# Tuning an antibody against an FHA domain-containing protein

The surface this antibody covers is built mostly from loops, with positively charged side chains set among hydrophobic ones. It belongs to an FHA domain-containing protein from the nematode family Onchocercidae. Every structure and outcome here comes from computation, with no assay behind it.

Target sequence: MPVLAVLKGNDMDAYPVQQMNTAIGIDSSCDLNLRKIAPLCRAIAGRHAMLLFNKVTRRFELVLKHGNCFRVDGITYKNSDDSVKNILLCTCTGSSSVNYRHEIAYLHHGSIIDIGCARLIFASFF

Starting antibody Fv: VH: QVQLVQSGAEVKKPGASVKVSCKASGYTFTDSIMHWVRQAPGQGLEWIGEFFVQSGASNYNEKFKSKATMTVDTSTNTAYMELSSLRSEDTAVYYCASEEDGDFDIGAQYWGQGTLVTVSS VL: DIQMTQSPSSLSASVGDRVTITCSASSSKVILYWYQQKPGKAPKLLIYDASKLQSGVPSRFSGSGSGTDYTFTISSLQPEDIATYYCQQLLDQVFTFGQGTKVEIK

Predicted structure:
Amino acid sequence: MPVLAVLKGNDMDAYPVQQMNTAIGIDSSCDLNLRKIAPLCRAIAGRHAMLLFNKVTRRFELVLKHGNCFRVDGITYKNSDDSVKNILLCTCTGSSSVNYRHEIAYLHHGSIIDIGCARLIFASFF
Amino acid sequence: QVQLVQSGAEVKKPGASVKVSCKASGYTFTDSIMHWVRQAPGQGLEWIGEFFVQSGASNYNEKFKSKATMTVDTSTNTAYMELSSLRSEDTAVYYCASEEDGDFDIGAQYWGQGTLVTVSS
Amino acid sequence: DIQMTQSPSSLSASVGDRVTITCSASSSKVILYWYQQKPGKAPKLLIYDASKLQSGVPSRFSGSGSGTDYTFTISSLQPEDIATYYCQQLLDQVFTFGQGTKVEIK
């Protein structure tokens, strides 16, 4: 599978996205494990989010799984599942937002993603 | 079943060191945060620190930062805590306790049986 | 030196009584836990995030509160509830226990 996109954070090798579904979190089973760039962060779920390539629309989507939230380009997206725990554990920047969007974010080249203390830059070549 | 099995009781002289072990089974060790907690005889609980098993990063209570050193061996699923320059006030039961990493401060759900460390001349 | 104030230090009550323990956190931005420790045993987590019961914990145990003031309640005290109860806060990645409350049966 060719490289469809790249995710890059500080102090990590660029992660090549070569699959339709990419599990992101701190569980050892994730495709992209954020623990190395967020070694002490308590705001990242084991399986926090999924990066999906929709081949019909040819768009990348970031979807919350067990994570409370993530931010994309400064916009906070929160989990609609009421069983998901403490919403205050969103990002390490300490800023709380009361304005939330749905749990699906559409990514574009240059999108900035914040998951807990981890900041990633998304790069699409299409 | 989840178990944390600690090493046996130790008797040490002042100035010595001790290394307490905590062997984990029944869960994915690398998906955990290992806590160490002590309890002096007749006293309350004191948090020593936490070790993020996956990253190897640790965070200590300032009181214990020069006293305790936490490590792990992922090949044996074992956490260790070494106490240096022991004094009589370090006499306590030392517990390891495991918290699931990535579950938003769920707390330490599994505890070892405790290891008594006695420091006397 | 961050200290939690836990009250009372000890109490004695009859089987069936409602028991209440209070804990004052050092800040309004804490995550709060309640632990039970029976004599000679390791602590057991009962409540996390102030009010959420850990799996397998009887419903007679409850917690409430926010900001700095937290309450732990046993709605109907049972003989097996003889223990010392500890609150614990998480603040800025530092965990701190309260001094404990010893609960006995009259």

Numbering runs sequentially along each chain. Each mutant is built on the reference, the best design so far, and compared with it.

## Heavy-chain I33E and D101E

Heavy-chain I33 grazes target R42, while D101, in CDR-H3, rests on target I26 and forms a salt bridge with R35. Put simply, the pair is predicted to make this binder stick less tightly.

E33 gains a salt bridge to R42 and E101 keeps the old contacts, but heavy-chain F52 slips off R42, and F104 off target A45 and G67. The added charge pairing may cost more in packing than it returns.

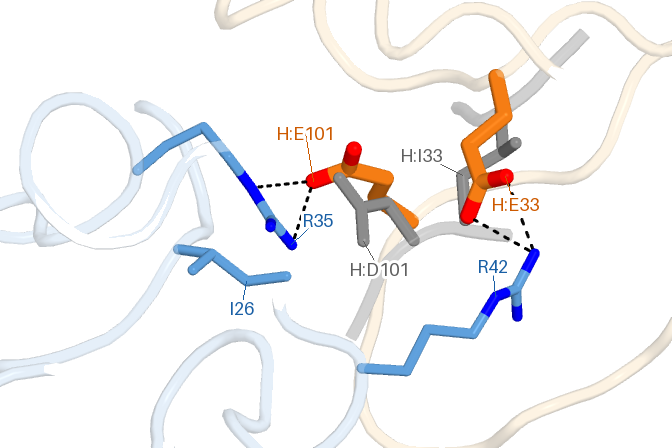
Heavy-chain I33E and D101E beside target I26, R35 and R42, with old side chains gray, new ones orange and target residues blue. Here and below, any dashes link polar atoms that lie close in one sampled model; the text goes by what most predictions agree on, which may be fewer bonds.

## Heavy-chain S55L and D105I, light-chain Y48W

Heavy-chain S55 lies against target R35 and P39, hydrogen bonding to the P39 backbone. Heavy-chain D105 pairs with target R42, and light-chain Y48 leans on target K85. The change seems to hurt predicted binding badly.

No reliable pose emerges. Leucine and isoleucine cannot reproduce the polar side-chain bonds of serine and aspartate, a plausible cause.

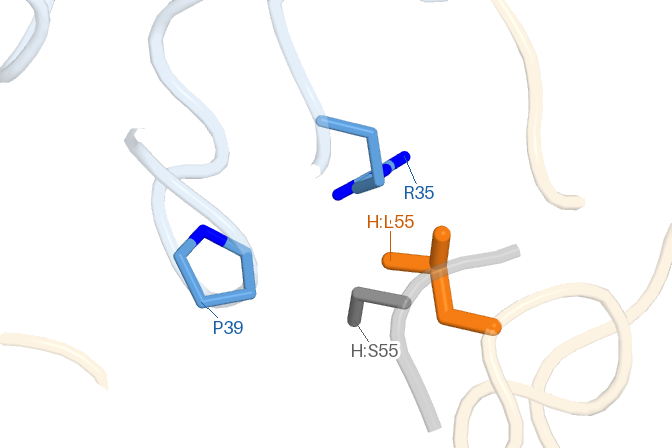
Heavy-chain S55L near target R35 and P39.

## Heavy-chain G102Y and D103G

Heavy-chain G102 makes a backbone-to-backbone hydrogen bond with target G46, and D103 a salt bridge with K85. Predicted engagement falls far below the reference.

Y102 keeps that bond and packs against G46, but G103 gives up the bridge. Heavy-chain D101 and F104 also lose packing, suggesting that relocating the flexible glycine reshapes CDR-H3.

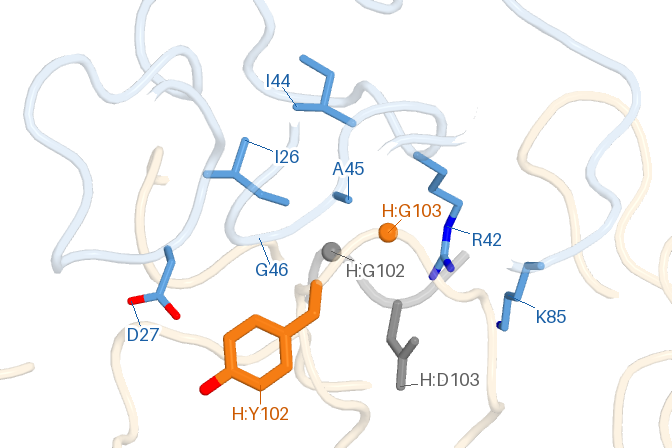
Heavy-chain G102Y and D103G with target I26, R42, G46 and K85.

## Heavy-chain T28L, light-chain I31H and K52D

These residues only skim the target: heavy-chain T28 at S28, light-chain I31 at N86 and light-chain K52 at K85. The trio is predicted to make the binder stick more tightly, and becomes the reference.

The new contacts, including light-chain H31 near target L88, are too faint to explain the gain. Swapping lysine for aspartate near K85 may relieve repulsion, but that substitution is never tested alone.

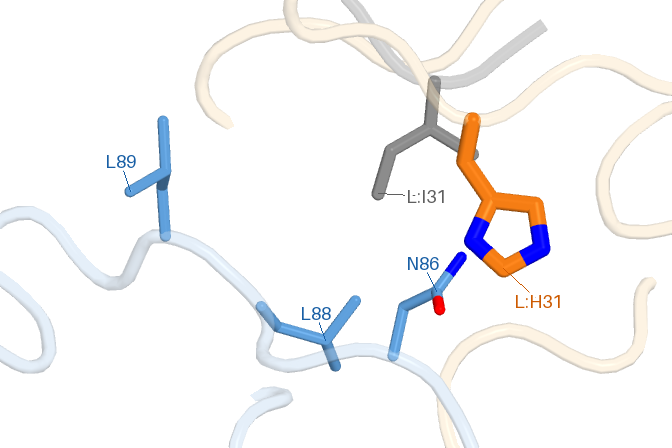
Light-chain I31H near target N86, L88 and L89.

## Heavy-chain L28D, light-chain L90G

Heavy-chain L28 brushes target S28, and light-chain L90 brushes target R42. The change seems to do little to predicted binding, so the reference stays.

Heavy-chain D28 sits near the like-charged target D27. Light-chain G90 makes no lasting contact, while light-chain Q93 settles against R42. These positions may be fairly tolerant, or small effects may cancel.

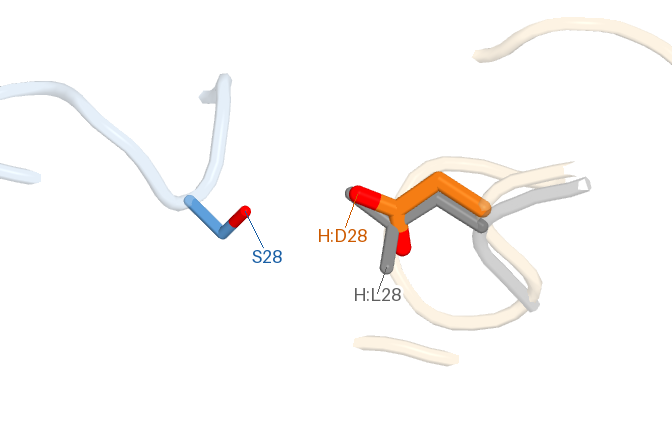
Heavy-chain L28D near target S28.

## Heavy-chain F52L, S55K and D101Y

Heavy-chain F52 spans target R35, L40 and R42, while S55 and D101 both contact R35. Modelled engagement drops sharply against the reference.

The complex has no dependable pose. Losing an aromatic ring, removing an acid and placing lysine near target R35 could each contribute.

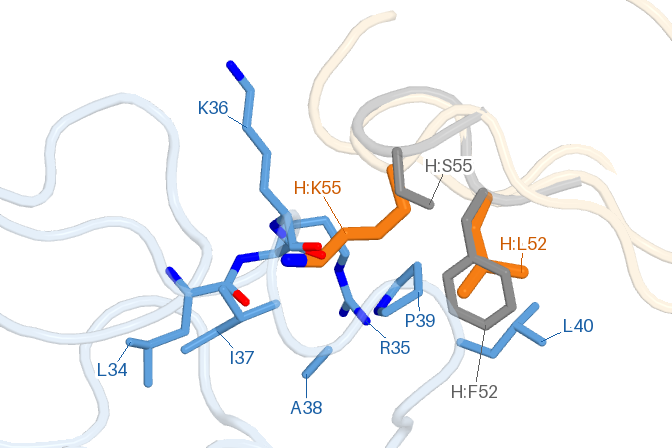
Heavy-chain F52L and S55K laid onto the reference pose, near target R35, P39 and L40.

## Heavy-chain D31G and A57R, light-chain K29P

Heavy-chain D31 hydrogen bonds to target S28 despite lying near the acidic D27, and A57 nestles against target P39 and L40. Light-chain K29 has no regular partner. This mutant is predicted to stick far less tightly.

Its placement is uncertain. Glycine cannot make aspartate's side-chain bonds, and arginine probably fits poorly in alanine's small hydrophobic niche.

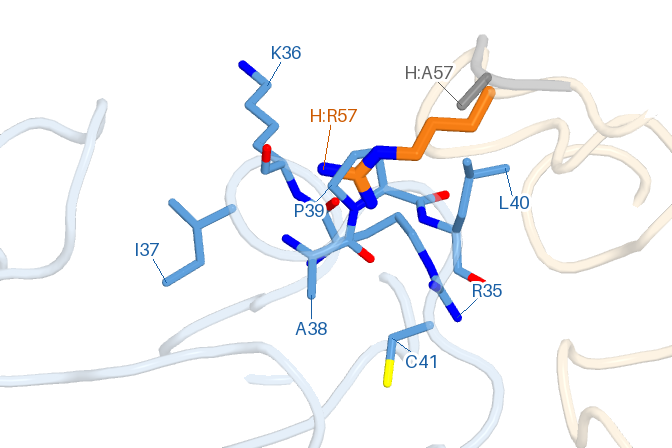
Heavy-chain A57R laid onto the reference pose, near target R35, P39 and L40.

## Heavy-chain S55F and D101H, light-chain H31V

Heavy-chain S55 holds the target P39 backbone, D101 pairs with R35, and light-chain H31 grazes target L88. The change seems very damaging to predicted binding.

No convincing pose is found. Every larger residue tried at heavy-chain position 55 accompanies this result, hinting at limited room, though other substitutions always come along.

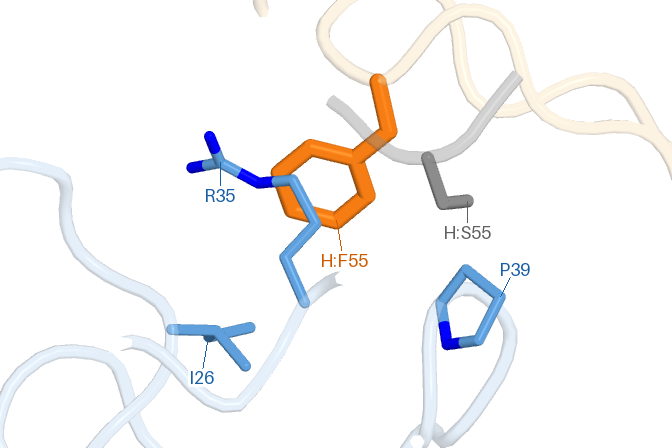
Heavy-chain S55F near target I26, R35 and P39.

## Heavy-chain F104Y, light-chain Y48E

Heavy-chain F104 packs against target A43, A45, G67 and N68. Light-chain Y48, a framework residue, touches and hydrogen bonds to target K85. Predicted engagement improves, and this mutant becomes the reference.

Heavy-chain Y104 keeps most of the packing, trades G67 for K85 and I87, and hydrogen bonds to the N68 backbone. Light-chain E48 forms a salt bridge with K85. The added hydroxyl and the complementary charge could both help, and their shares cannot be separated.

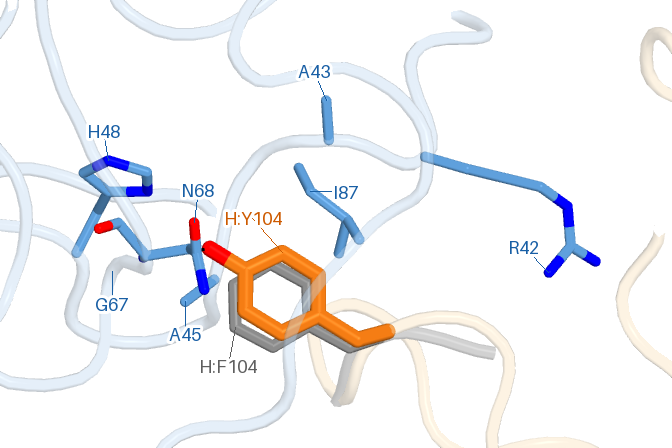
Heavy-chain F104Y among target A43, A45, G67, N68 and I87.

## Heavy-chain Q54Y and E99M, light-chain K29F

Heavy-chain Q54 hydrogen bonds to target N33 and the I26 backbone while resting on R35. Heavy-chain E99 pairs with target R42, and light-chain K29 now skims target L88. In short, the binder is expected to stick much less tightly.

The pose becomes unreliable, perhaps because tyrosine cannot mimic glutamine's amide and methionine offers R42 no opposing charge.

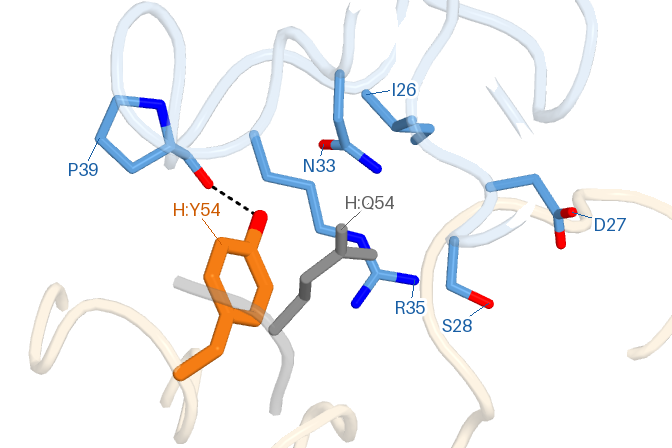
Heavy-chain Q54Y near target I26, N33 and R35.

## Heavy-chain G102Y and Y104K, light-chain E48Y

Heavy-chain G102 bonds to target G46, Y104 lies between target A43 and I87, and light-chain E48 pairs with target K85. The change seems to hurt predicted binding greatly.

Heavy-chain Y102 packs on target I26, A45 and G46 but loses the backbone bond. Heavy-chain K104 and light-chain Y48 find no stable partners, and heavy-chain D31 releases target S28. Some new packing at R42 apparently cannot make up for these losses.

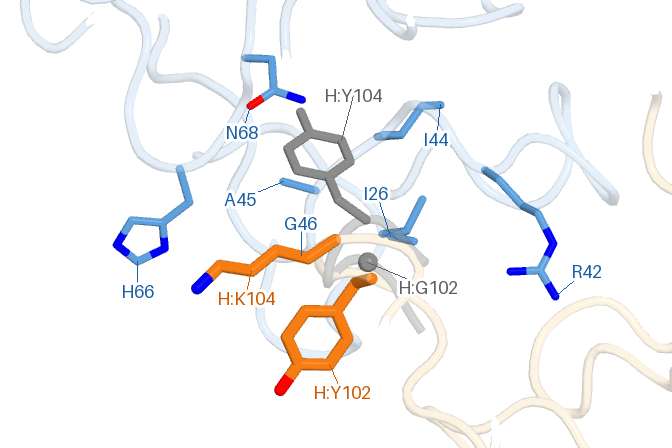
Heavy-chain G102Y and Y104K with target I26, A45, G46 and N68.

## Heavy-chain F52I and G102E

Heavy-chain F52 covers target R35, L40 and R42, and G102 meets the G46 backbone. Computed engagement is greatly reduced relative to the reference.

No trustworthy pose results. Isoleucine lacks a flat ring to lay against arginines, and glutamate may restrict a loop that relies on glycine.

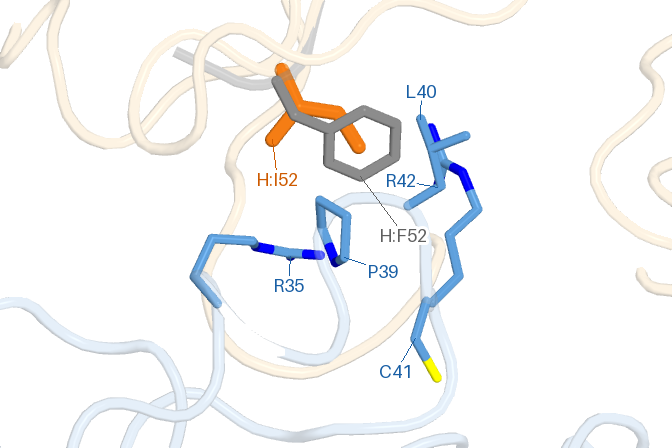
Heavy-chain F52I near target R35, L40 and R42.

## Heavy-chain E50D and F52L, light-chain L90E

All of these meet target R42: heavy-chain E50 through a salt bridge, F52 through packing and light-chain L90 only faintly. The binder is predicted to stick far more weakly.

The pose is again unresolved, despite the added negative charge. The shorter aspartate may not reach R42, and this mutant also lacks the F52 ring.

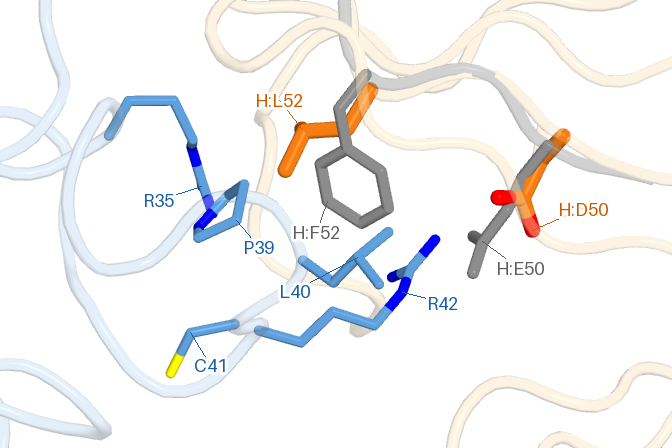
Heavy-chain E50D and F52L laid onto the reference pose, near target R35, L40 and R42.

## Heavy-chain D105G, light-chain V30I and L90P

Heavy-chain D105 forms a salt bridge with target R42. Light-chain V30 and L90 lightly touch target L88 and R42, respectively. The change seems to cost a great deal of predicted binding.

Heavy-chain G105 and light-chain P90 only graze R42, light-chain I30 drifts from the target, and heavy-chain D31 loses packing. The missing bridge is a likely contributor, consistent with the mutant carrying D105I.

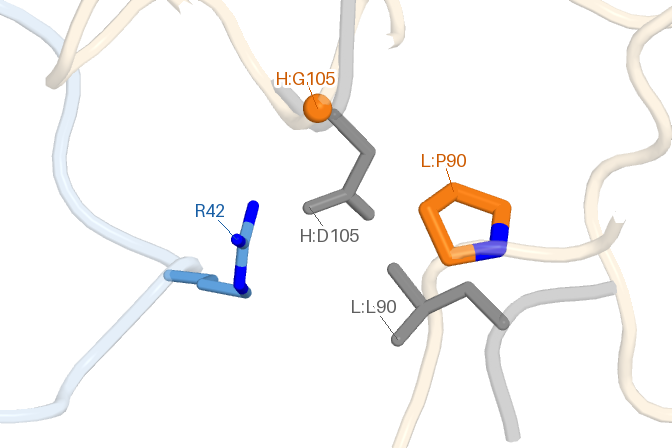
Heavy-chain D105G and light-chain L90P near target R42.

## Heavy-chain D31F and Y104W, light-chain D49L

Heavy-chain D31 hydrogen bonds to target S28, Y104 bonds to the N68 backbone and packs around it, and light-chain D49 skims target K85. Predicted engagement ends up far below the reference.

Heavy-chain F31 packs without hydrogen bonding, W104 shifts to target N68 and L89, and light-chain L49 rests on K85. The salt bridges from heavy-chain D105 and light-chain E48 vanish, suggesting that the added bulk displaces the interface.

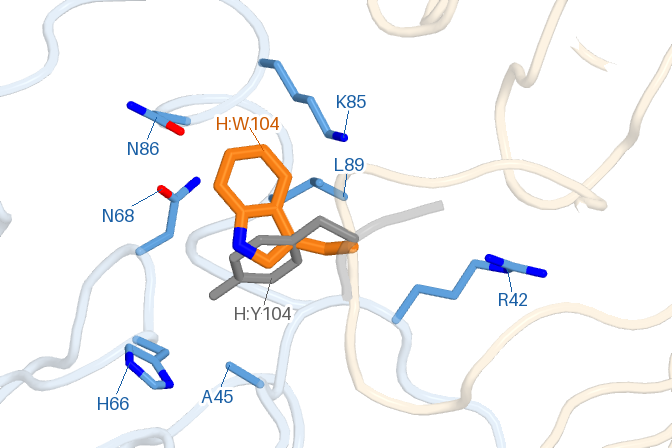
Heavy-chain Y104W among target A45, N68, K85 and L89.

## The final design

The best design carries heavy-chain T28L and F104Y with light-chain I31H, Y48E and K52D. It has a confident pose and is predicted to bind better than the start.

Final sequence: VH: QVQLVQSGAEVKKPGASVKVSCKASGYLFTDSIMHWVRQAPGQGLEWIGEFFVQSGASNYNEKFKSKATMTVDTSTNTAYMELSSLRSEDTAVYYCASEEDGDYDIGAQYWGQGTLVTVSS VL: DIQMTQSPSSLSASVGDRVTITCSASSSKVHLYWYQQKPGKAPKLLIEDASDLQSGVPSRFSGSGSGTDYTFTISSLQPEDIATYYCQQLLDQVFTFGQGTKVEIK

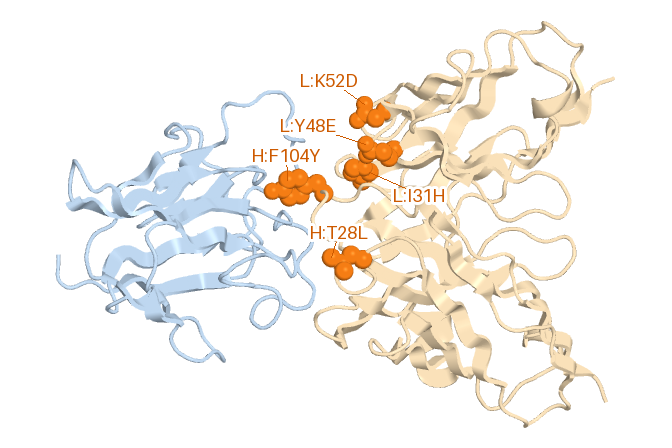
The final complex, with the target pale blue, the binder pale orange and side chains that differ from the start as orange spheres.

## What this target wants

The predictions favor acids facing the target's basic residues: heavy-chain E50, E99 and D105 at R42, heavy-chain D101 at R35, and light-chain E48 at K85. They also favor aromatic packing, with heavy-chain F52 across target R35, L40 and R42, and tyrosine at heavy-chain 104 reaching the target N68 backbone.

In the heavy chain, the preferred pattern keeps hydrogen bonding side chains at D31 and Q54 and small residues at S55, A57 and G102. The predictions argue against enlarging those small residues, trading polar bonds for hydrophobic bulk, or adding charge at the expense of packing. Because every mutant combines substitutions, each single-position preference remains an inference.